# Designing a nanobody against putative uridine kinase C227.14

The target is putative uridine kinase C227.14 from *Schizosaccharomyces pombe*.

Target sequence: MALQVDAPDVSSYDELYNRAVELLKHQQRVLIGLAGGPGSGKSTLCAILAKAWNERFGSEIVKIIPMDGFHYSLEELDRFDNPEKARALRGAEWTFDADLFYSLVRLMKKITDRELYAPSFDHAIGDPVVDDICVEPKNRILIFEGNYLLLNKPPWSDACKLYDIKAYLPVEHSVARARVAHRHLVSGLCATEEEAIERTDRNDMINLTFVEKNMVTPDIVLQQLRLKTVKTSSL

Starting nanobody, numbered sequentially along its chain: QWQLVESGGGLVQAGGSLRLSCTASGFTFRRYYMGWYRQTAGNEREWVAFITWGGKTTYADSVKGRFTISRDNAKNTVYLQMNSLKPEDTAVYYCAAVPYEGDYDYWGQGTPVTVSS

The predicted pose of the binder on its target:
Amino acid sequence: MALQVDAPDVSSYDELYNRAVELLKHQQRVLIGLAGGPGSGKSTLCAILAKAWNERFGSEIVKIIPMDGFHYSLEELDRFDNPEKARALRGAEWTFDADLFYSLVRLMKKITDRELYAPSFDHAIGDPVVDDICVEPKNRILIFEGNYLLLNKPPWSDACKLYDIKAYLPVEHSVARARVAHRHLVSGLCATEEEAIERTDRNDMINLTFVEKNMVTPDIVLQQLRLKTVKTSSL
Amino acid sequence: QWQLVESGGGLVQAGGSLRLSCTASGFTFRRYYMGWYRQTAGNEREWVAFITWGGKTTYADSVKGRFTISRDNAKNTVYLQMNSLKPEDTAVYYCAAVPYEGDYDYWGQGTPVTVSS
């Protein structure tokens, strides 16, 4: 399936592809750290790129590993000093198991000739699923995607030293706010638009600002993907 | 302090079985892949098996179907059940917390296994 982009400038996606392909000439596995704040559209972009690149290669050369699987579980959050706050602010950097994430990045960088596993996140359950994503030797390009992949704070910053390519997908705050509020309403997390906006401002927009102010310099800044349904959504 | 202590090695005839154990302390055991490695004199350590956080297993081709790795997170212990042993399986066996197997501080002392023919 060809990449569907409304914007005329896709040179940054081509640059990312060309850099990854060049590295594959010299190493078995290429790790891409692709960061963007809440509402940036990073998950959608990663899915589109992976599909396009896998079609070009005729194999599943790209595997996506979302940071979502590294949420502390709800049970783990209940053991925090203030569990009500931890649940309410889920999505903030400190509600992710960053040490586990770093351990996985090290593992995937070092071991390329065997099956390995990463956790996923099940939105229906609202919790991580252990060993749900299988990474095989044929998956020569791994795209790690998430809010905090380029955060200038250990161990996230230690993981940055292991990515072959650091990519960032910026988003205008008004666009992010609208996207996240809509997502909260559609998912049933919030019952009303007022509640969705309030939750977005209280949590997701704070997290977006935190990322923007505290990130390492990316190798590539990606252009926003213009999707058919996103710009015309409510909010 | 990180500690890994292997046990259960010994002398066994070809075709026999042994069960190795490795008990861990000083770190959050359930958060790591655990692995078994083996080493013969004059050679580098060779990977044998991995077990993930959730219990999925992966084996080297030379041991697949004969060896079984398992873990008990409540006891901070990883096991290697070795069946149908061959003289070529003779080595010192080590456990490690992956991906730290290249750091000397994250290895046990090893347990020797000798398979006579």

All structures and mutation effects described here are computed predictions, not measurements.

## The binding loops and their flanks

What happens with serine in place of the binder's Arg30, isoleucine in place of Thr58 and isoleucine in place of Val98? Arg30 forms a salt bridge with target Glu76, while Thr58 rests on target Arg114 and Val98 on target Leu107.

Predicted binding is essentially unchanged, so the starting design remains the running best. Ser30 loses the salt bridge, Ile58 adds contact with target Tyr117, and Ile98 only grazes target Leu107. Gains and losses may cancel.

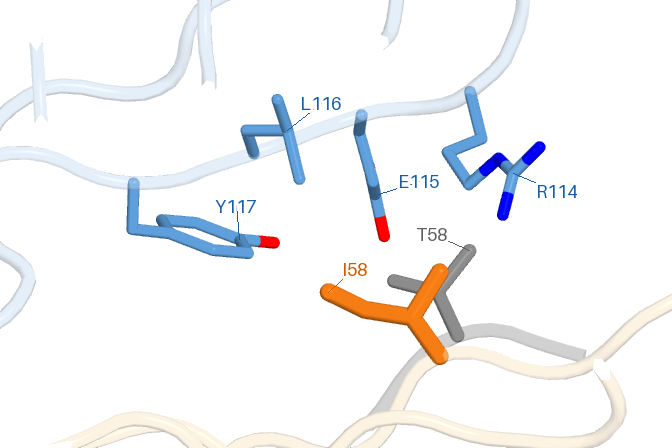
Isoleucine in place of Thr58 beside target Arg114, Glu115 and Tyr117, with the old side chain gray, the new one orange and target residues blue. Each close-up shows one of several predicted models, with close polar atoms joined by dashes; the text follows the consensus of the predictions, so the two can differ.

Gly55 skims target Asp131, and Val98 lies against target Leu107. What follows from histidine in place of Gly55 and leucine in place of Val98?

The variant is predicted to bind about as well and is set aside. His55 stays peripheral, and Leu98 only brushes target Leu107, Lys110 and Ile111. Contacts shift elsewhere, but neither larger side chain appears to find a snug fit.

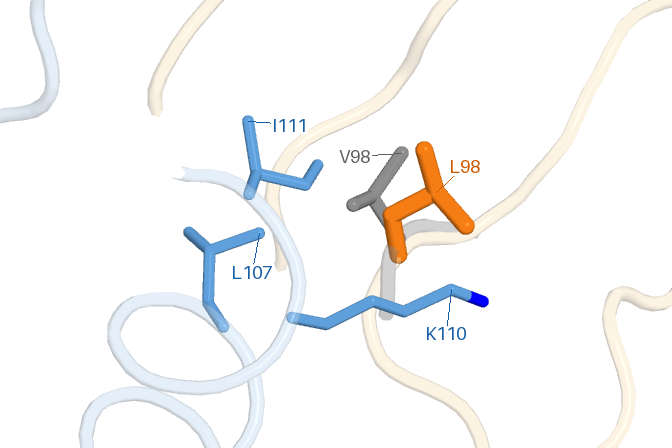
Leucine in place of Val98, with target Leu107, Lys110 and Ile111.

How does the binder fare with serine in place of Arg30, the partner of target Glu76, and proline in place of Glu101, which leans on target Lys110?

Predicted binding holds level, and the running best stays. The salt bridge disappears and Pro101 scarcely reaches target Arg106, but the backbone of binder Tyr100 gains a hydrogen bond to that arginine, perhaps compensating.

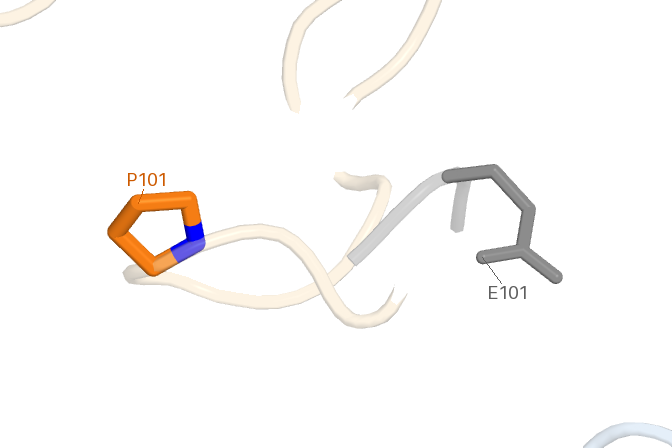
Proline in place of Glu101, with the old binder laid onto the new pose and no target residue close enough to draw.

What about just serine in place of Arg30 and isoleucine in place of Val98, the residues meeting target Glu76 and Leu107?

This pair is predicted to weaken binding and is dropped. Its placement on the target is too uncertain for contacts to explain why. The first variant differs only in also having Ile58, which suggests that Ile58 offsets a cost of this pair.

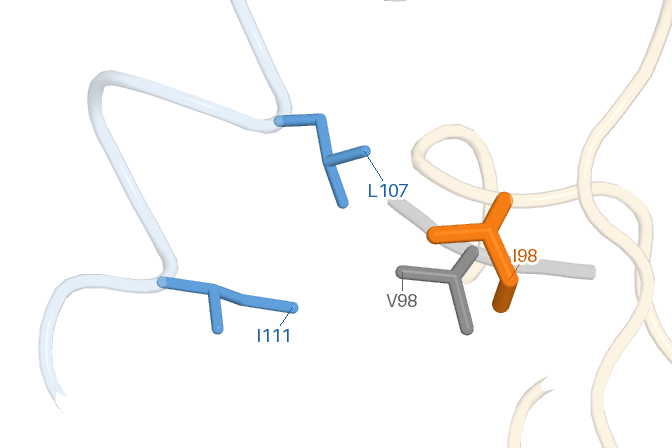
Isoleucine in place of Val98, with target Leu107 and Ile111.

Binder Tyr33 lies on target Leu107 and Leu116 and hydrogen-bonds to the backbone of target Tyr117. Binder Thr52 touches that same Tyr117 and hydrogen-bonds to target Asp131. What comes of isoleucine in place of Tyr33 and asparagine in place of Thr52?

Binding is predicted to stay about the same, and the variant is not kept. The pose differs, however: Ile33 meets target Val186 and Ser187, and Asn52 bonds to that serine's backbone. The tie therefore says little about whether the original site tolerates these mutations.

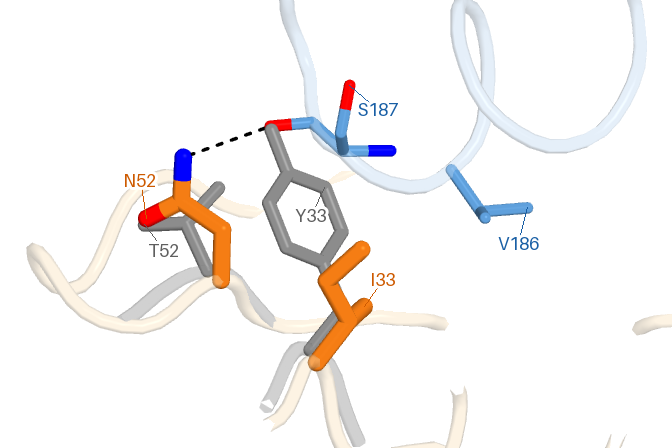
Isoleucine in place of Tyr33 and asparagine in place of Thr52 near target Val186 and Ser187, with the old binder laid onto the new pose.

What if serine in place of Arg30 comes only with isoleucine in place of Thr58? The old residues contact target Glu76 and Arg114, respectively.

The combination is predicted to strengthen binding and becomes the running best. Ser30 has no lasting contact, while Ile58 settles against target Glu115 and Tyr117, where its larger nonpolar surface plausibly suits the aromatic ring. Comparison with the first variant suggests that Ile98 is a liability in this background.

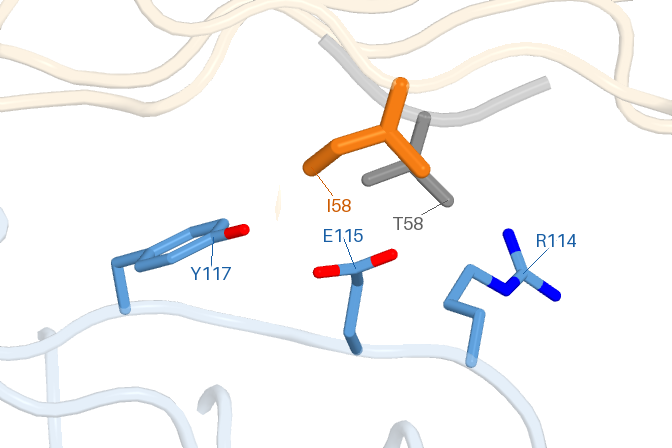
Isoleucine in place of Thr58, with target Arg114, Glu115 and Tyr117.

## CDR3 and the neighboring loops

Binder Val98 touches target Leu107, Tyr100 hydrogen-bonds to target Arg106, and Glu101 bonds through its backbone to target Lys110. Ser30 and Ala96 have no steady partners. What results from arginine in place of Ser30, valine in place of Ala96, isoleucine in place of Val98, glutamate in place of Tyr100 and proline in place of Glu101?

Together they are predicted to strengthen binding, and all carry forward. Arg30 pairs with target Asp97, and Ile98 now rests on target Leu107 and Ile111. Glu100 forms a salt bridge with target Lys110 and a backbone hydrogen bond to target Arg106, while Val96 and Pro101 make no stable contact. Better charge matching is a plausible reason, though no single mutation can take the credit.

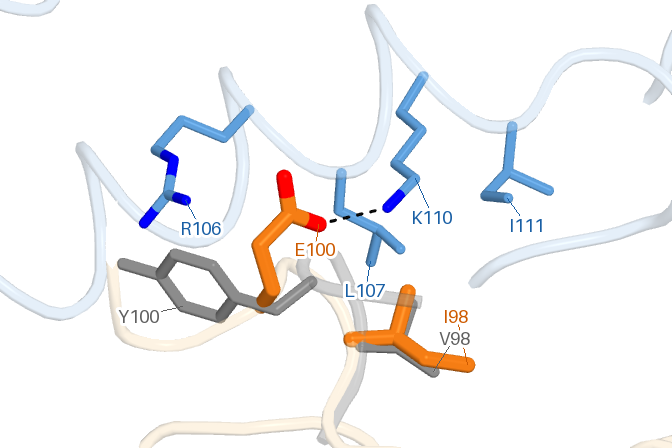
Glutamate in place of Tyr100 and isoleucine in place of Val98, with target Arg106, Leu107, Lys110 and Ile111.

What do tyrosine in place of Gly54 and glutamate in place of Pro99 do? The glycine's backbone hydrogen-bonds to target Asp131, and the proline nestles against target Ser103, Arg106 and Leu107.

They are predicted to weaken binding greatly and are discarded. No reliable pose emerges, so any reason is tentative: tyrosine may crowd the CDR2 turn, or glutamate may sacrifice proline's rigidity and nonpolar packing.

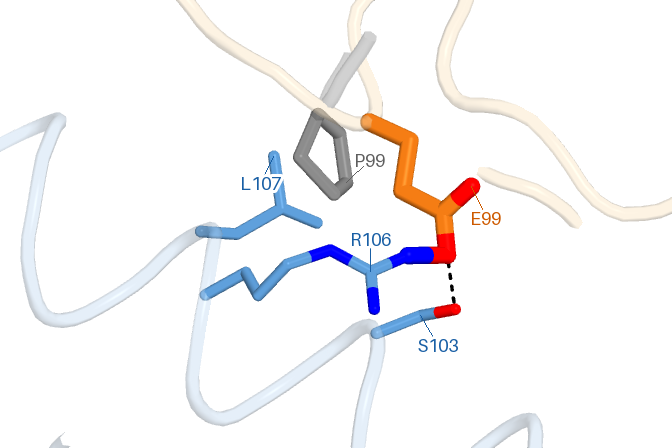
Glutamate in place of Pro99, with target Ser103, Arg106 and Leu107.

The binder's Val96, Tyr104 and Tyr106 make no lasting contact with the target. What is the effect of alanine in place of Val96, phenylalanine in place of Tyr104 and histidine in place of Tyr106?

This variant is predicted to strengthen binding and takes over as the running best. The new residues also stay off the target, so contacts do not explain the gain. An indirect effect on CDR3's shape is possible.

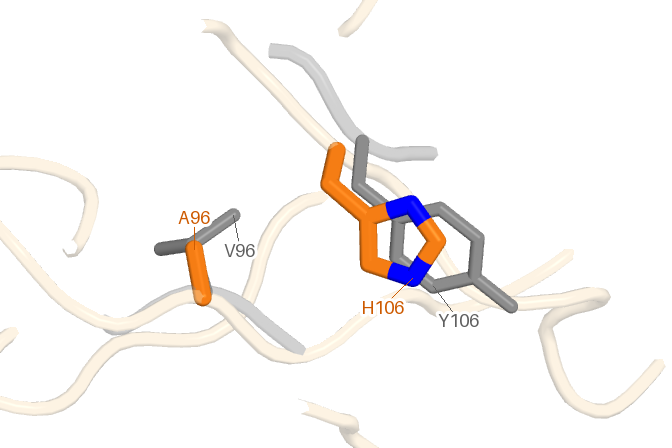
Alanine in place of Val96 and histidine in place of Tyr106, with no target residue near enough to draw.

Tyr33 still lies on target Leu107 and Leu116 and bonds to the backbone of target Tyr117, while the backbone of binder Gly102 bonds to target Arg106. How do tryptophan in place of Tyr33 and aspartate in place of Gly102 fare?

The pair is predicted to weaken binding sharply, and the running best stands. Trp33 touches the same target residues without the hydrogen bond, and Asp102 loses hold of the target. Binder Arg30 and Arg31 lose salt bridges to target Asp97 and Asp99, and although Arg31 picks up target Glu76, Arg30 nears the like-charged target Arg79. The bulkier ring may displace CDR1, but either mutation could contribute.

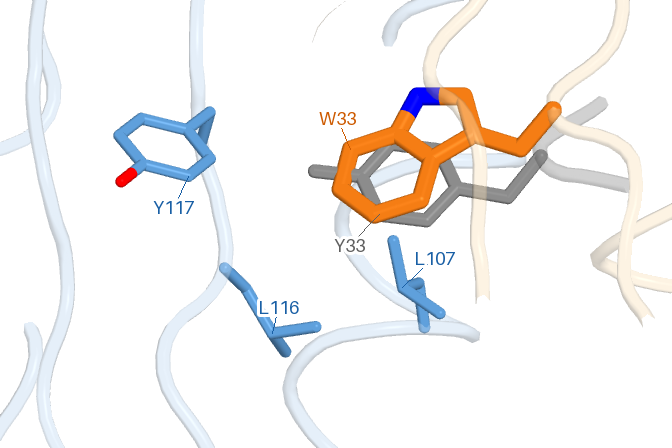
Tryptophan in place of Tyr33, with target Leu107, Leu116 and Tyr117.

What happens with tryptophan in place of Lys56, which lies along target Tyr117 and Asp131, and leucine in place of Pro99, which touches target Arg106 and Leu107?

The variant is predicted to weaken binding severely and is rejected. It has no dependable pose to interpret. Both variants lacking Pro99 fare badly, hinting that its ring matters, but each also changes CDR2.

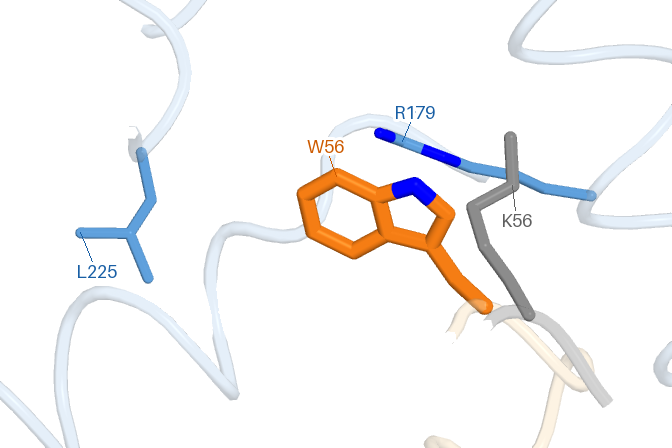
Tryptophan in place of Lys56 near target Arg179 and Leu225, with the old binder laid onto the new pose.

## The CDR2 turn and the far side of CDR3

Binder Trp53 covers target Leu100 and Leu104, Ile58 meets target Glu115 and Tyr117, and binder Phe104 has no regular partner. What follows from phenylalanine in place of Trp53, glutamine in place of Ile58 and tyrosine in place of Phe104?

These mutations are predicted to strengthen binding slightly and are kept. Phe53 covers the same leucines, and Gln58 hydrogen-bonds to the backbone of target Glu115, although binder Phe50 and Thr52 lose some packing. A smaller ring seems sufficient for the nonpolar patch, and the new bond may help.

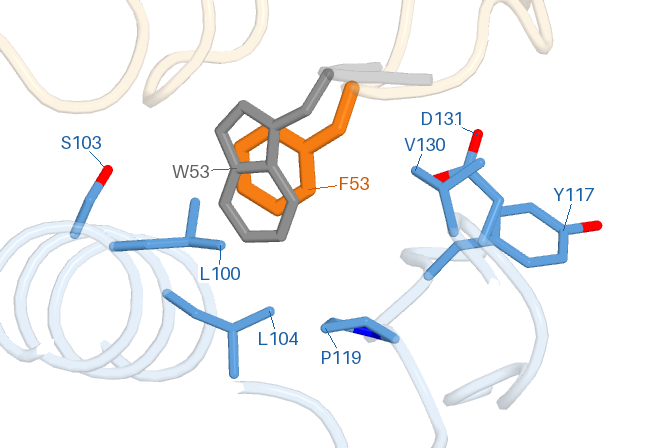
Phenylalanine in place of Trp53, with target residues including Leu100, Leu104, Tyr117 and Pro119.

What does arginine in place of Gly54 do alone, at the point where the binder's backbone bonds to target Asp131?

This single mutation is predicted to weaken binding greatly and is dropped. As with tyrosine here, the pose is uncertain. Both results fit a turn that needs glycine's small size or backbone freedom, even with an acidic partner nearby for arginine.

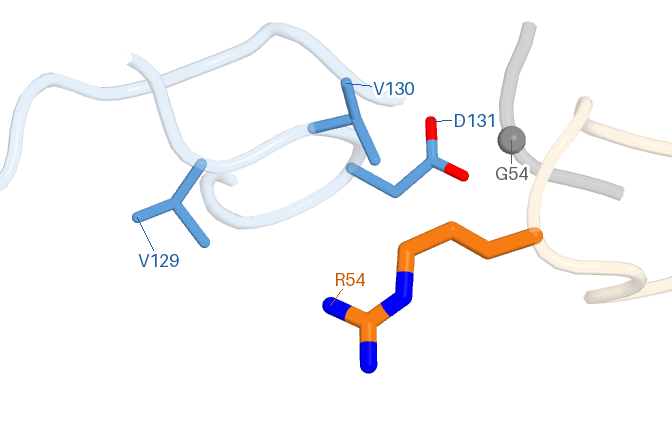
Arginine in place of Gly54, with target Val129, Val130 and Asp131.

Binder Gly102 now only grazes target Arg106, and binder Asp103 has no steady partner. What comes of aspartate in place of Gly102 and asparagine in place of Asp103?

Predicted binding hardly moves, leaving the running best in place. Asp102 stays off the target, while Asn103 hydrogen-bonds to target Arg106. Tolerance of Asp102 points toward Trp33 as the cause of the earlier loss, though Asn103 could be compensating here.

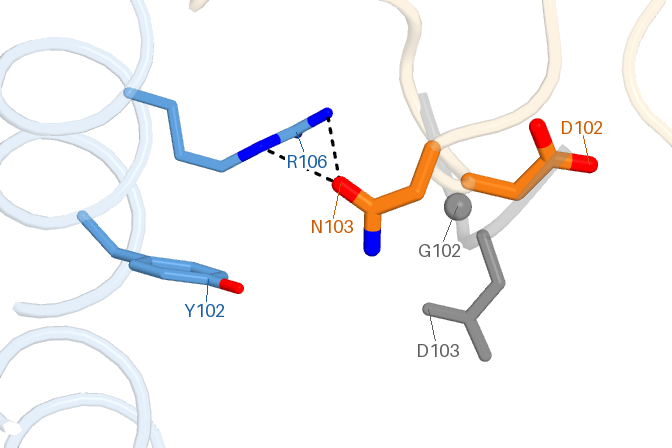
Aspartate in place of Gly102 and asparagine in place of Asp103, with target Tyr102 and Arg106.

How does the binder respond to phenylalanine in place of Tyr104 and serine in place of His106, both positions without stable target contact?

No real change in binding is predicted, and neither mutation is kept. Binder Phe50 and Ile98 gain packing against target Ile111 and Leu107, respectively, but the mutated residues remain outside the interface, which may be why little changes.

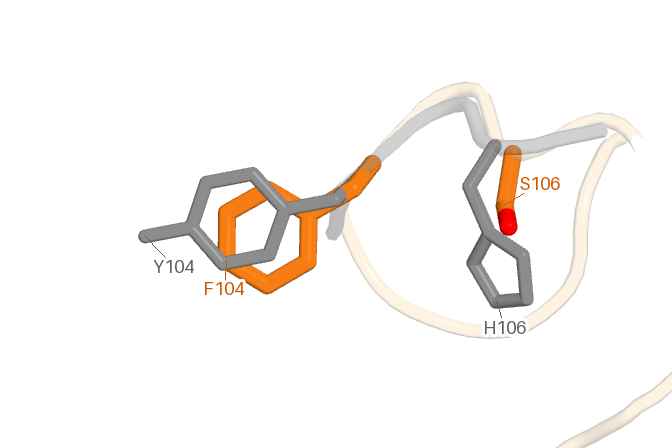
Phenylalanine in place of Tyr104 and serine in place of His106, with no target residue within drawing range.

## The framework and loops around target Arg114 and Ser103

The binder's framework residue Trp47 leans against target Arg114. What is the effect of leucine in place of Trp47?

It is predicted to strengthen binding slightly and joins the running best. Leu47 keeps the contact with target Arg114, while binder Pro99 slips off target Ser103. These contacts do not explain the gain, though a smaller nonpolar side chain appears to suffice.

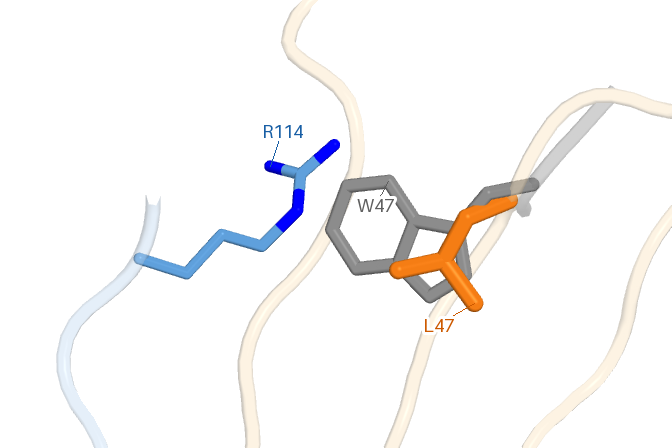
Leucine in place of Trp47, with target Arg114.

What about tryptophan in place of Leu47, tyrosine in place of Phe50 and phenylalanine in place of Tyr104? Leu47 touches target Arg114, Phe50 touches target Arg114 and Leu116, and Tyr104 has no lasting contact.

The variant is predicted to weaken binding and is set aside. Trp47 and Tyr50 both meet target Arg114, and Phe104 stays clear. Tyr50 trades packing against target Leu116 for a hydrogen bond to the backbone of target Glu115. That may be a poor exchange, adding to the small cost of restoring Trp47.

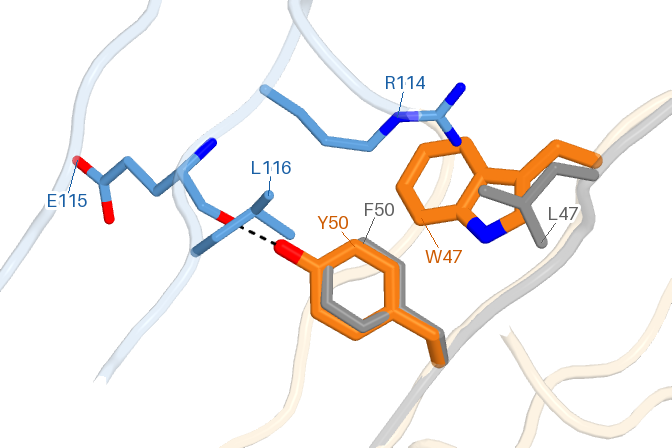
Tyrosine in place of Phe50 and tryptophan in place of Leu47, with target Arg114, Glu115 and Leu116.

Binder Tyr32 only brushes target Ser103, while Leu47 rests on target Arg114. What results from tryptophan in place of both Tyr32 and Leu47?

The pair is predicted to weaken binding greatly and is discarded. Trp47 retains its partner, but Trp32 finds none. Binder Arg30 and Arg31 lose salt bridges with target Glu76 and Asp99, and Phe53 leaves target Leu104. Since position 47 alone has only a slight effect, Trp32 probably does most of the damage, perhaps by distorting the loops around it.

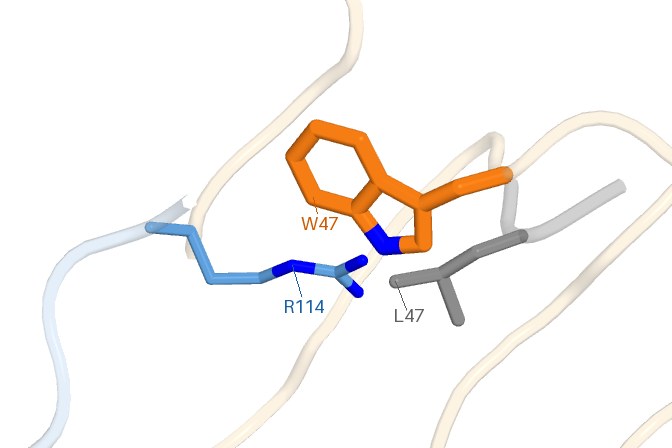
Tryptophan in place of Leu47, with target Arg114.

What happens with asparagine in place of Gln58, which touches target Glu115 and hydrogen-bonds to its backbone?

Binding is predicted to remain much the same, so Gln58 stays. Asn58 instead touches and hydrogen-bonds to target Arg114. The shorter amide apparently exchanges one polar contact for a comparable one.

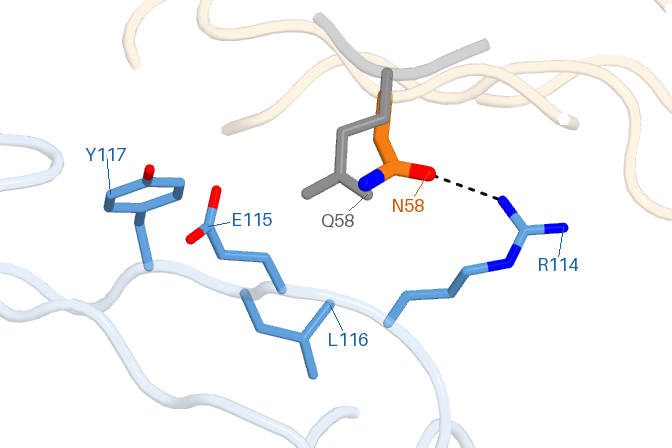
Asparagine in place of Gln58, with target Arg114, Glu115, Leu116 and Tyr117.

## The whole interface

The overall best is the variant that introduces leucine in place of Trp47: QWQLVESGGGLVQAGGSLRLSCTASGFTFRRYYMGWYRQTAGNERELVAFITFGGKTQYADSVKGRFTISRDNAKNTVYLQMNSLKPEDTAVYYCAAIPEPGDYDHWGQGTPVTVSS

It differs from the start by Leu47, Phe53, Gln58, Ile98, Glu100, Pro101 and His106. Together these are predicted to strengthen binding greatly, and the interface is modelled with confidence.

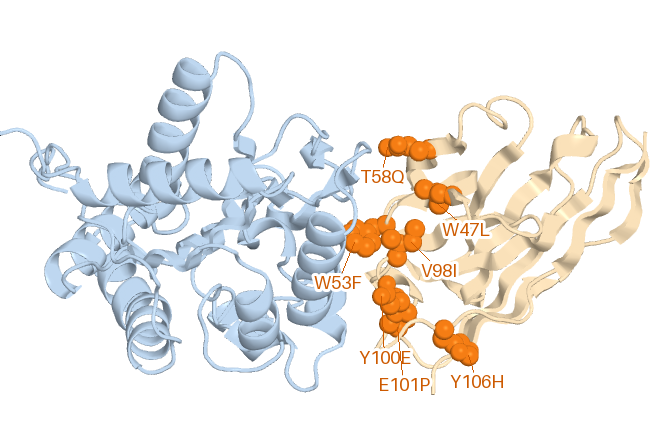
The final complex, with the target pale blue, the binder pale orange and side chains that differ from the start as orange spheres.

The predictions favor a nonpolar center bordered by matched charges. In the center, binder Phe53 covers target Leu100 and Leu104, while binder Tyr33, Ile98 and Pro99 gather around target Leu107. Tyr33 also bonds to the backbone of target Tyr117, and binder Leu47 and Phe50 lie against target Arg114.

At the edges, the favored design sets Arg30 and Arg31 against the target's acidic Glu76, Asp97 and Asp99, and Glu100 against target Lys110, although Arg30 can be spared in some backgrounds. Binder Thr52 and the Gly54 backbone hydrogen-bond to target Asp131, with Lys56 alongside. Position 58 accepts isoleucine or either amide.

The predictions argue most clearly against a large side chain at binder position 54. With less certainty, because those mutations come in combinations, they also disfavor tryptophan at 32, 33 or 56, tyrosine at 50, and replacing Pro99.